User: How can a small protein grip a site where an exposed strand edge and a few hydrophobic side chains lie among many acidic ones? The target is a bacterial flavodoxin-like domain-containing protein, and the design is a 75-residue minibinder.

Target: MAQIDLVVGTVYGSAMLVAETLAEHLQQVGHVCQIFDEAVLEDIDASRFLLLITATTGQGDIPPNLQPLAAALADRAPYMKGWRYALIAMGDSSYEHFCGAGRQLDGLLQELGASALLPRLEIDATVDDEPEKVALAWLTGWENKL

Starting binder: MTLEFRFAPGKARAASQKLADLEVSDPRARAALLGFVVVRVGSQGTVYVSISSGDDAARREAERIVRDVLEAAQQ

Structure prediction before any mutation:
Amino acid sequence: MAQIDLVVGTVYGSAMLVAETLAEHLQQVGHVCQIFDEAVLEDIDASRFLLLITATTGQGDIPPNLQPLAAALADRAPYMKGWRYALIAMGDSSYEHFCGAGRQLDGLLQELGASALLPRLEIDATVDDEPEKVALAWLTGWENKL
Amino acid sequence: MTLEFRFAPGKARAASQKLADLEVSDPRARAALLGFVVVRVGSQGTVYVSISSGDDAARREAERIVRDVLEAAQQ
Repeated sequence: MAQIDLVVGTVYGSAMLVAETLAEHLQQVGHVCQIFDEAVLEDIDASRFLLLITATTGQGDIPPNLQPLAAALADRAPYMKGWRYALIAMGDSSYEHFCGAGRQLDGLLQELGASALLPRLEIDATVDDEPEKVALAWLTGWENKL
Repeated sequence: MTLEFRFAPGKARAASQKLADLEVSDPRARAALLGFVVVRVGSQGTVYVSISSGDDAARREAERIVRDVLEAAQQ
């Protein structure tokens, strides 16, 4: 049993649907979950597993509801060695900056010393019309390491 | 069913954590909530709790526990 913080960046709700689907599953298999839809740095903690799910706005940008956390990470540069996380980046491959928000955040967390449990998942809206099912299949492949 | 709880600025996250801590520490609360309850901390100090329990007795017990923790935290 792990405690899991699901941190969501969304514009149109698709990342929130993914987060809700994963949280429901994780609760069913015995984990304790909280979803943050406008997280600040004080919401997350190294004793809990960090699961980030973020959409990308049209120019590779981090969604507004995730920008406070991203800005705080960049500005305050907290020491994140010992933190564990996984990340789902959502995007549209027809755009120049495919999954740009997730890629930026993944890079920032690595720079701060956090440890990705596995390579980030990239979900392409032009390929996958049921992103929550893609995310769930991915999660079931590694959830035993929580 | 979705419950909403409004909190003073800065209190919603602590209140949600009290519920999560109870699930970890109290086997009876865990049995009542695990697999049935998803907690979301939203903007403007609101905590949303989705309860998906299949029967009325289980749903009412989950709701009672959630309200006991979160309403106490509103004070």

Reply: Every structure and outcome here is a computed prediction, with nothing measured in a lab. The binder's strand 2 pairs with the target backbone at I35 and D37, while its helix 1 lies against target Q3, Q34 and F36. Changes always name binder residues, and the partners they touch belong to the target. Each mutant is compared with the incumbent, the best design so far.

User: What does V38->L do?

Reply: In strand 2, V38 rests against A23 and E24 of a target helix. The mutant ranks far higher and becomes the incumbent. Leucine reaches E20 and I35, probably filling the space between target helix and strand better, although binder S43 loses its backbone hydrogen bond to D37.

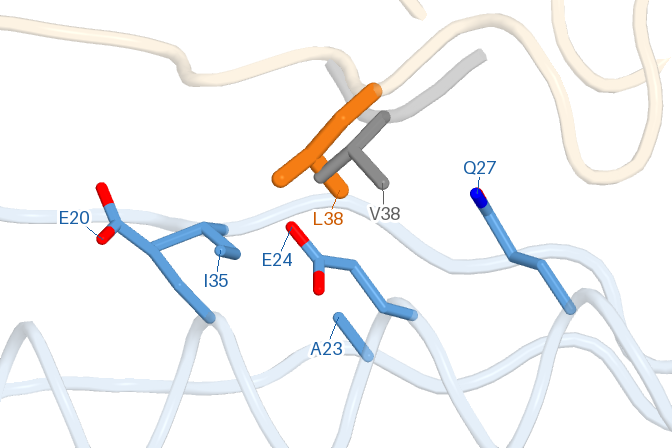
V38->L, with the old side chain gray, the new one orange, and target residues including E20 and I35 blue. The close-ups each come from a single predicted structure, whose polar contacts are dashed; the discussion ignores those that don't recur across predictions.

User: And R13->Q with Q17->G, in helix 1?

Reply: R13 now forms a salt bridge with D5, hydrogen-bonds to Q34 and the D43 backbone, and touches F36. Q17 hydrogen-bonds to Q3 and Q34. The predicted effect is strongly negative. Q13 merely touches F36 and D43, G17 grazes Q34, and binder L38 leaves E20. Losing the polar network probably hurts, and glycine may weaken the helix.

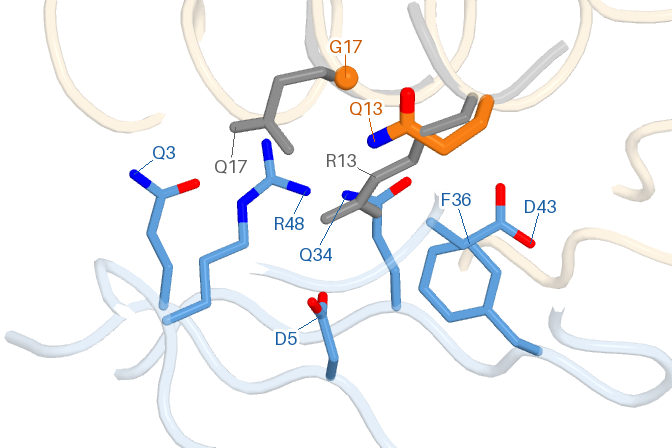
R13->Q and Q17->G near target Q3, D5, Q34 and D43.

User: What about L34->S?

Reply: This loop leucine covers Q27, G30 and V32. The mutant ranks lower. Serine hydrogen-bonds to the Q27 backbone, apparently too little to repay the lost nonpolar packing.

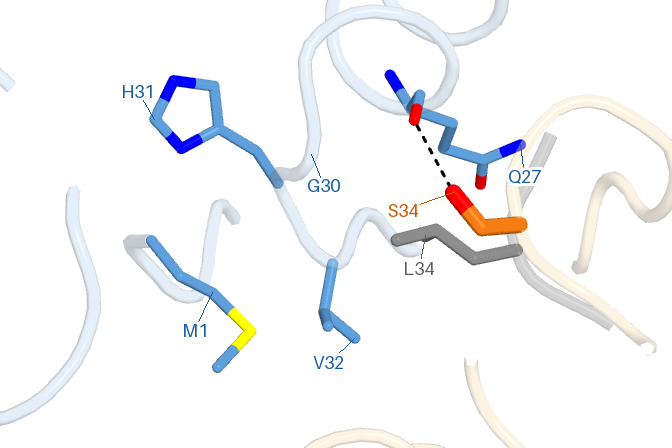
L34->S beside target Q27, G30 and V32.

User: How about R13->K with Q17->R?

Reply: R13 pairs with D5 near the target's positive R48, and Q17 bonds to Q3 and Q34. The predicted effect is negative. K13 shifts to E42 and D43, while R17 takes over the D5 bridge but presses against R48. Binder L38 loses E20. Keeping a bridge seems insufficient when the surrounding hydrogen bonds are rearranged.

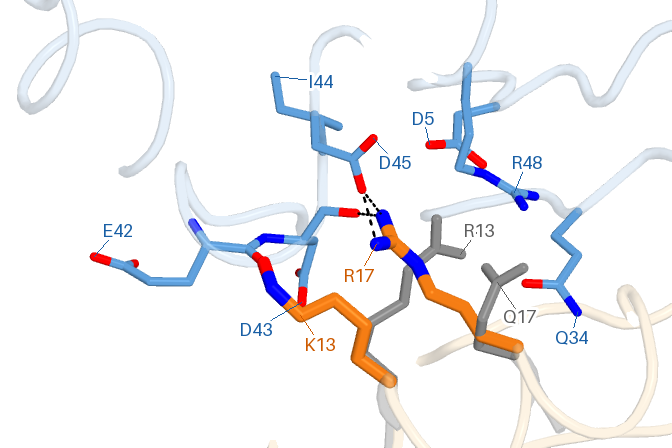
R13->K and Q17->R among target D5, E42, D43 and R48.

User: What happens with F36->Y?

Reply: The binder's F36, in a loop, has no stable target partner. The ranking is essentially unchanged, so the incumbent stays. Tyrosine finds no partner either, which likely explains why its hydroxyl matters little.

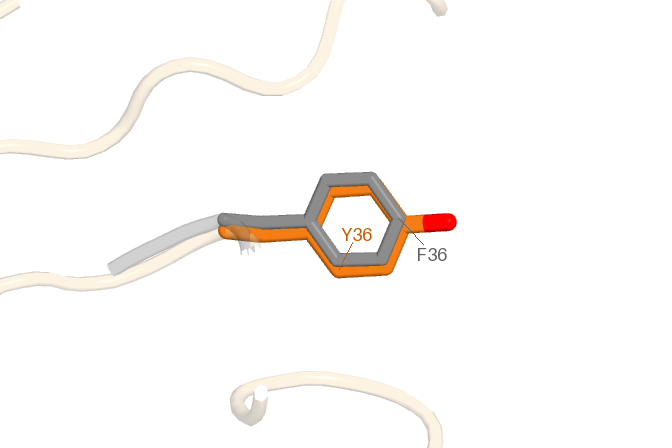
The binder's F36->Y, with no target residue near enough to draw.

User: And Q17->E with V39->I?

Reply: Q17 bonds to Q3 and Q34; V39, in strand 2, touches Q34 and pairs with the I35 backbone. This mutant ranks far lower. I39 keeps valine's contacts, but E17 turns to a salt bridge with R48. Binder A20 gains Q34, and L38 loses E20. Glutamine's lost bonds are a plausible cause, though neither change is isolated.

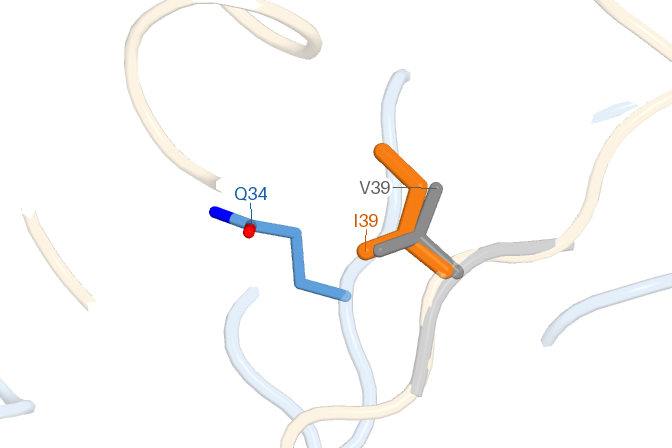
V39->I next to target Q34.

User: What about L38->N with R40->K?

Reply: L38 touches E20 and I35, while R40, on the same strand, lies against M16 and I35 and bridges to D37. The predicted effect is strongly negative, and the binder has no reliable placement. Polar asparagine and shorter lysine may both cover this patch poorly.

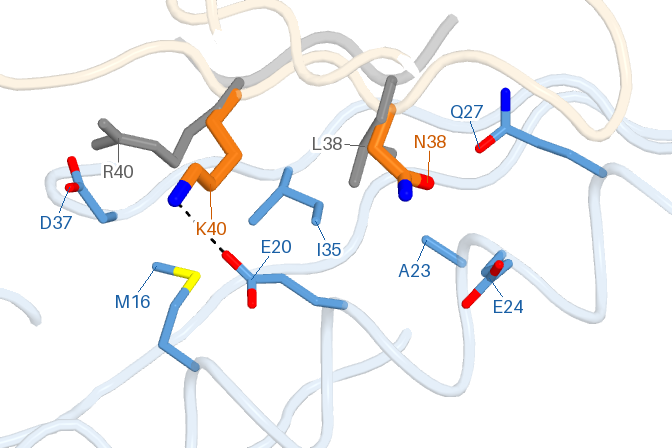
L38->N and R40->K near target M16, E20, I35 and D37.

User: How does R30->L with G35->Y fare?

Reply: R30 in helix 2 touches M1, and the loop's G35 makes a backbone hydrogen bond to Q28. The pair ranks far lower. The docking is too uncertain to assign contacts. The loop may need glycine's flexibility, or arginine may matter.

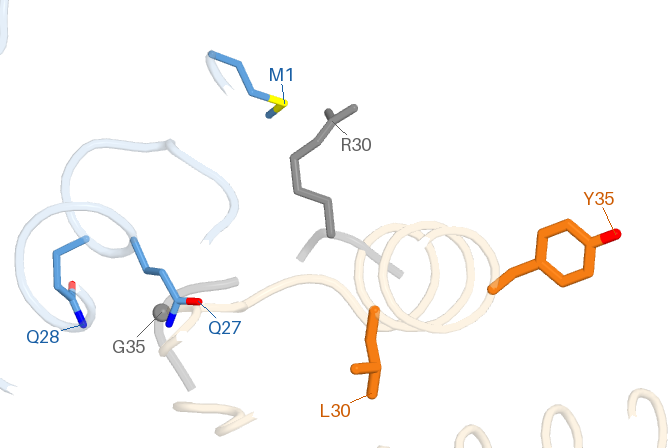
R30->L and G35->Y overlaid on the earlier design's pose, with target M1, Q27 and Q28.

User: And R30->Q with G42->S?

Reply: R30 leans on M1, and G42 in strand 2 just brushes D37. The result ranks far lower. Both replacements keep those contacts, but binder L34 loses Q27 and V32, suggesting a loosened loop.

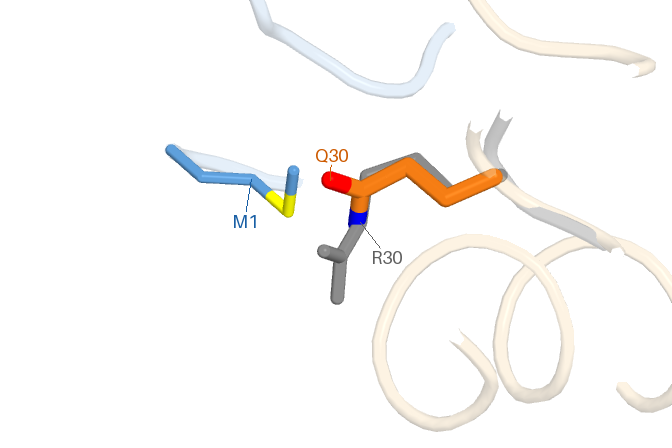
R30->Q beside target M1.

User: What does L38->Y with V41->L do?

Reply: L38 sits against E20 and I35. Further along strand 2, V41 touches target F36 and pairs with the backbone of I35 and D37. The predicted effect is strongly negative. No dependable arrangement emerges, perhaps because larger side chains crowd the paired strands.

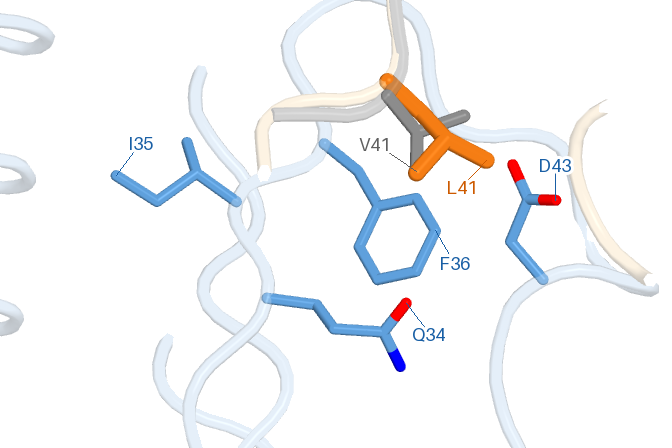
V41->L near target I35 and F36.

User: How about R30->E with L34->T?

Reply: R30 contacts M1, and L34 spans Q27, G30 and V32. This ranks far lower. E30 retains M1, but T34 reaches only G30. Binder V37 loses its backbone bond to Q27 as G35 gains one, Q17 picks up R48, and L38 loses E20. Reduced loop packing and added negative charge could both contribute.

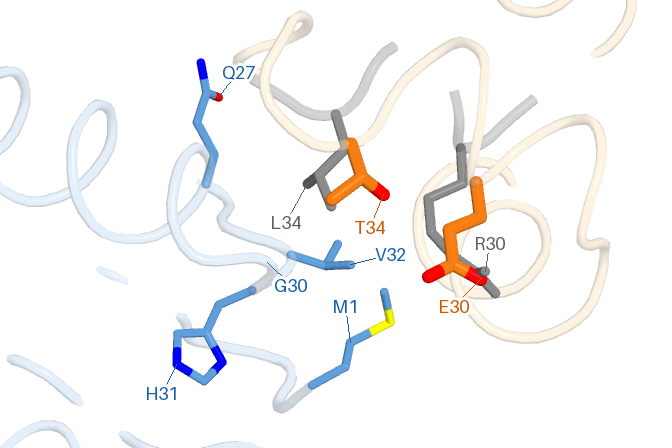
R30->E and L34->T with target M1, Q27, G30 and V32.

User: And E23->L with R30->E?

Reply: E23, in helix 1, lies on V32, and R30 on M1. The predicted effect is strongly negative. Both contacts survive, so they do not explain the result.

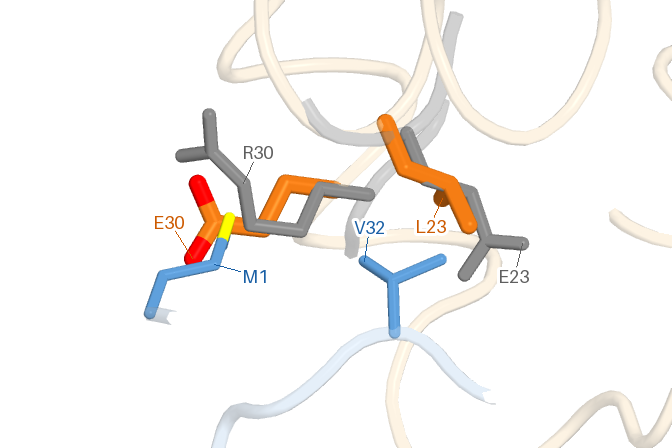
E23->L and R30->E beside target V32 and M1.

User: What about V24->L with L38->V?

Reply: V24 in helix 1 touches M1 and Q3, while L38 touches E20 and I35. The mutant ranks far lower and cannot be placed reliably. Returning to valine presumably gives up the earlier gain, leaving the role of L24 unclear.

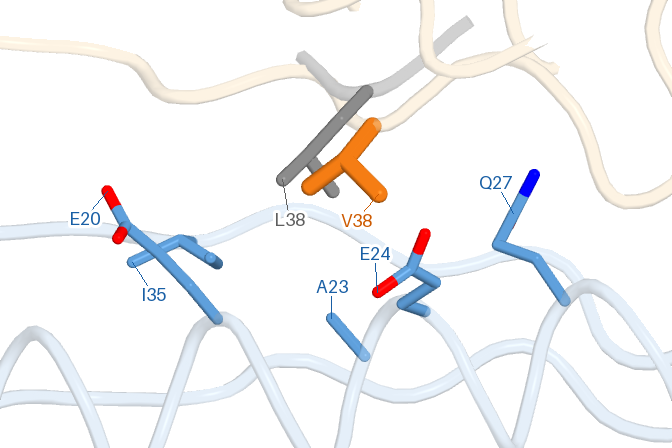
L38->V among target E20, A23, E24 and I35.

User: What happens with S16->L and R40->L?

Reply: S16 in helix 1 hydrogen-bonds to Q34; R40 covers M16 and I35 and pairs with D37. The predicted effect is strongly negative, with no trustworthy binding geometry. Leucine can replace neither polar interaction, a likely cost, and may be too bulky at 16.

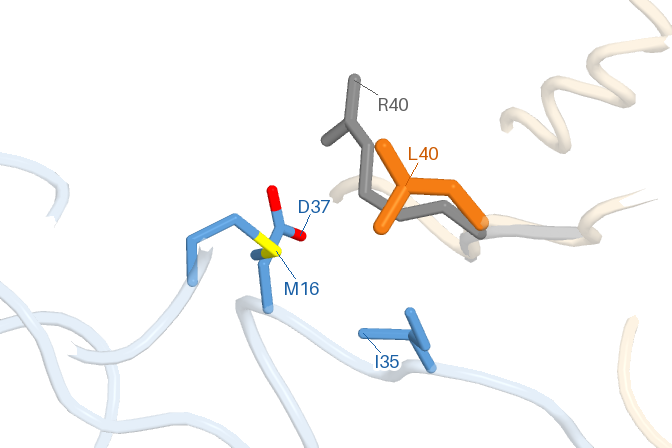
R40->L near target M16, I35 and D37.

User: And S16->A with S43->G?

Reply: S16 bonds to Q34, and S43 in strand 2 touches E38. This mutant ranks higher, and both changes join L38 in the incumbent. A16 bonds to Q34 through its backbone, G43 only skims D37 and E38, and binder R40 adds packing against D37. Smaller residues may let the surfaces settle together, though the credit cannot be divided.

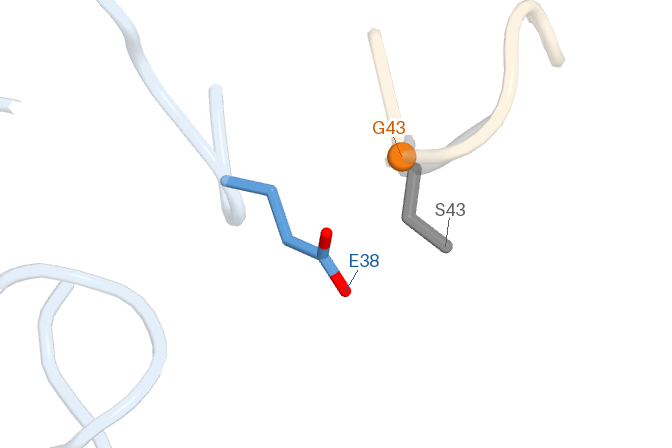
S43->G beside target E38.

User: How does Q17->F with V24->D fare?

Reply: Q17 now bonds only to Q3, and V24 rests on M1 and Q3. The pair ranks far lower, leaving the binder's position unresolved. Phenylalanine cannot supply glutamine's hydrogen bond, and aspartate probably pays to shed water beside M1.

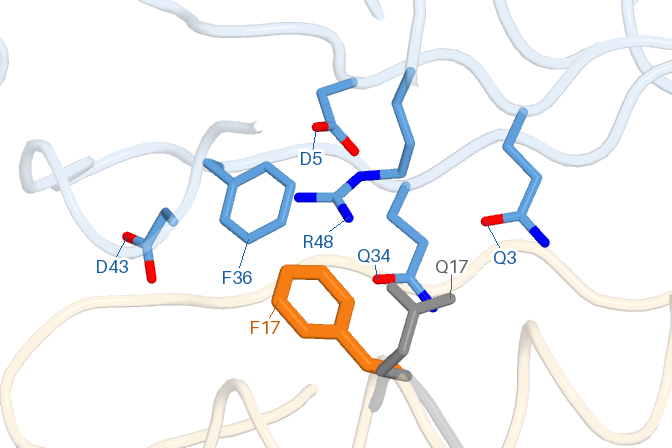
Q17->F near target Q3, D5 and Q34.

User: What about R13->K with L34->S?

Reply: R13 engages D5, Q34, F36 and D43, while L34 covers Q27, G30 and V32. The predicted effect is strongly negative. K13 keeps F36 and the D43 backbone but loses D5 and Q34, and S34 bonds to the Q27 backbone. Binder A16 and V39 also lose Q34. Serine alone is already unfavorable, and lysine's poorer hydrogen bonding plausibly adds to that.

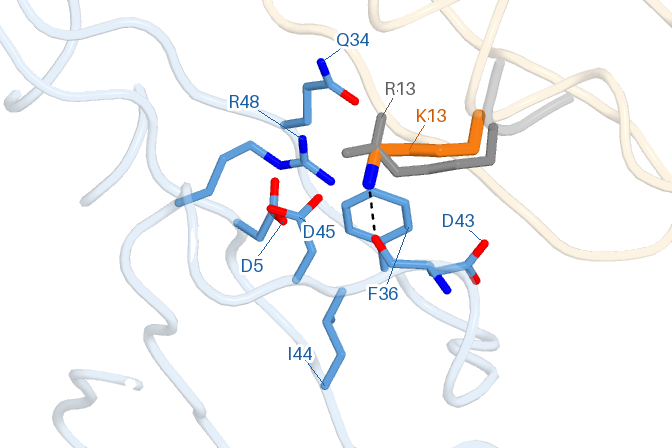
R13->K among target D5, Q34, F36 and D43.

User: And E23->M with D68->E?

Reply: E23 touches V32; D68, in helix 3, has no persistent target contact. The predicted effect is positive, making this the incumbent. M23 stays on V32, and E68 finds no partner. Binder Q17 regains its bond to Q34, while A16 and V39 lose contact with it. Methionine plausibly suits nonpolar V32 better than a carboxylate does, but E68 may contribute, and leucine at 23 does not rescue the mutant carrying E30.

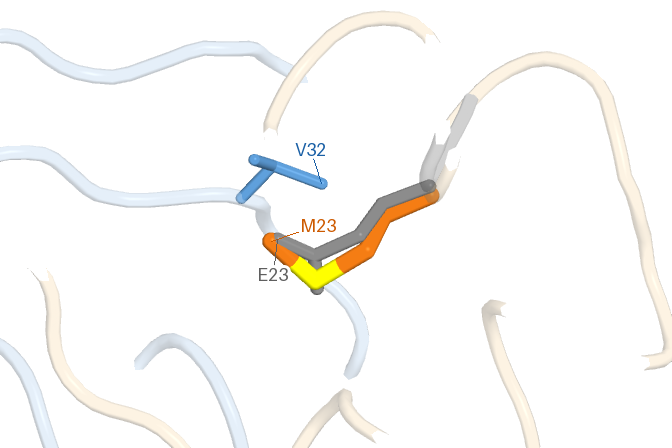
E23->M next to target V32.

User: What does V39->D with R40->S do?

Reply: V39 pairs with the I35 backbone, and R40 lies across M16, I35 and its salt-bridge partner D37. The mutant ranks far lower, with no convincing docked structure. Aspartate favors strands poorly and serine lacks arginine's reach and charge, so both probably undermine pairing at this acidic edge.

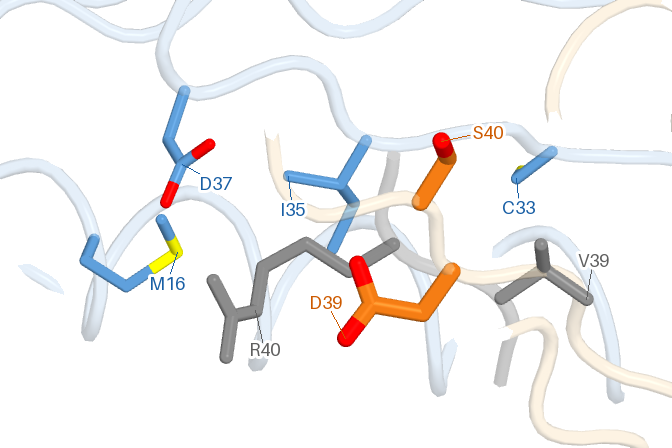
V39->D and R40->S near target M16, I35 and D37.

User: Which design is best overall?

Reply: The one carrying V38->L, S16->A, S43->G, E23->M and D68->E. It ranks far higher than the start, and its interface is predicted with confidence.

Final binder: MTLEFRFAPGKARAAAQKLADLMVSDPRARAALLGFVLVRVGGQGTVYVSISSGDDAARREAERIVREVLEAAQQ

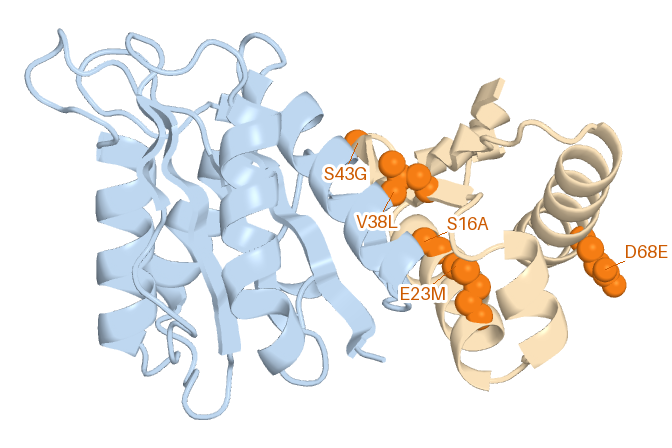
The final complex, with the target pale blue, the binder pale orange, and side chains that differ from the start as orange spheres.

User: What does this target want from a binder?

Reply: The predictions favor a strand whose V39 and V41 pair with the target backbone at I35 and D37. Leucine at binder position 38 is the clearest single gain, and R40 supplies both a long packing surface and a charge for target D37. In helix 1, they favor R13 and Q17 for hydrogen bonding around target Q3, D5 and Q34. Nonpolar L34 suits the patch around target V32, as M23 may, while binder V24 and R30 cover target M1. Small residues at binder positions 16 and 43 are favored as a pair.

The predictions argue against trading the loop leucine for a small polar residue, disturbing the helix 1 network, crowding the paired strand, or adding acidic residues at the interface. Every mutant replacing R30 or R40 ranks far lower, but each carries another change, so those preferences are less certain than the ones for L34 and L38.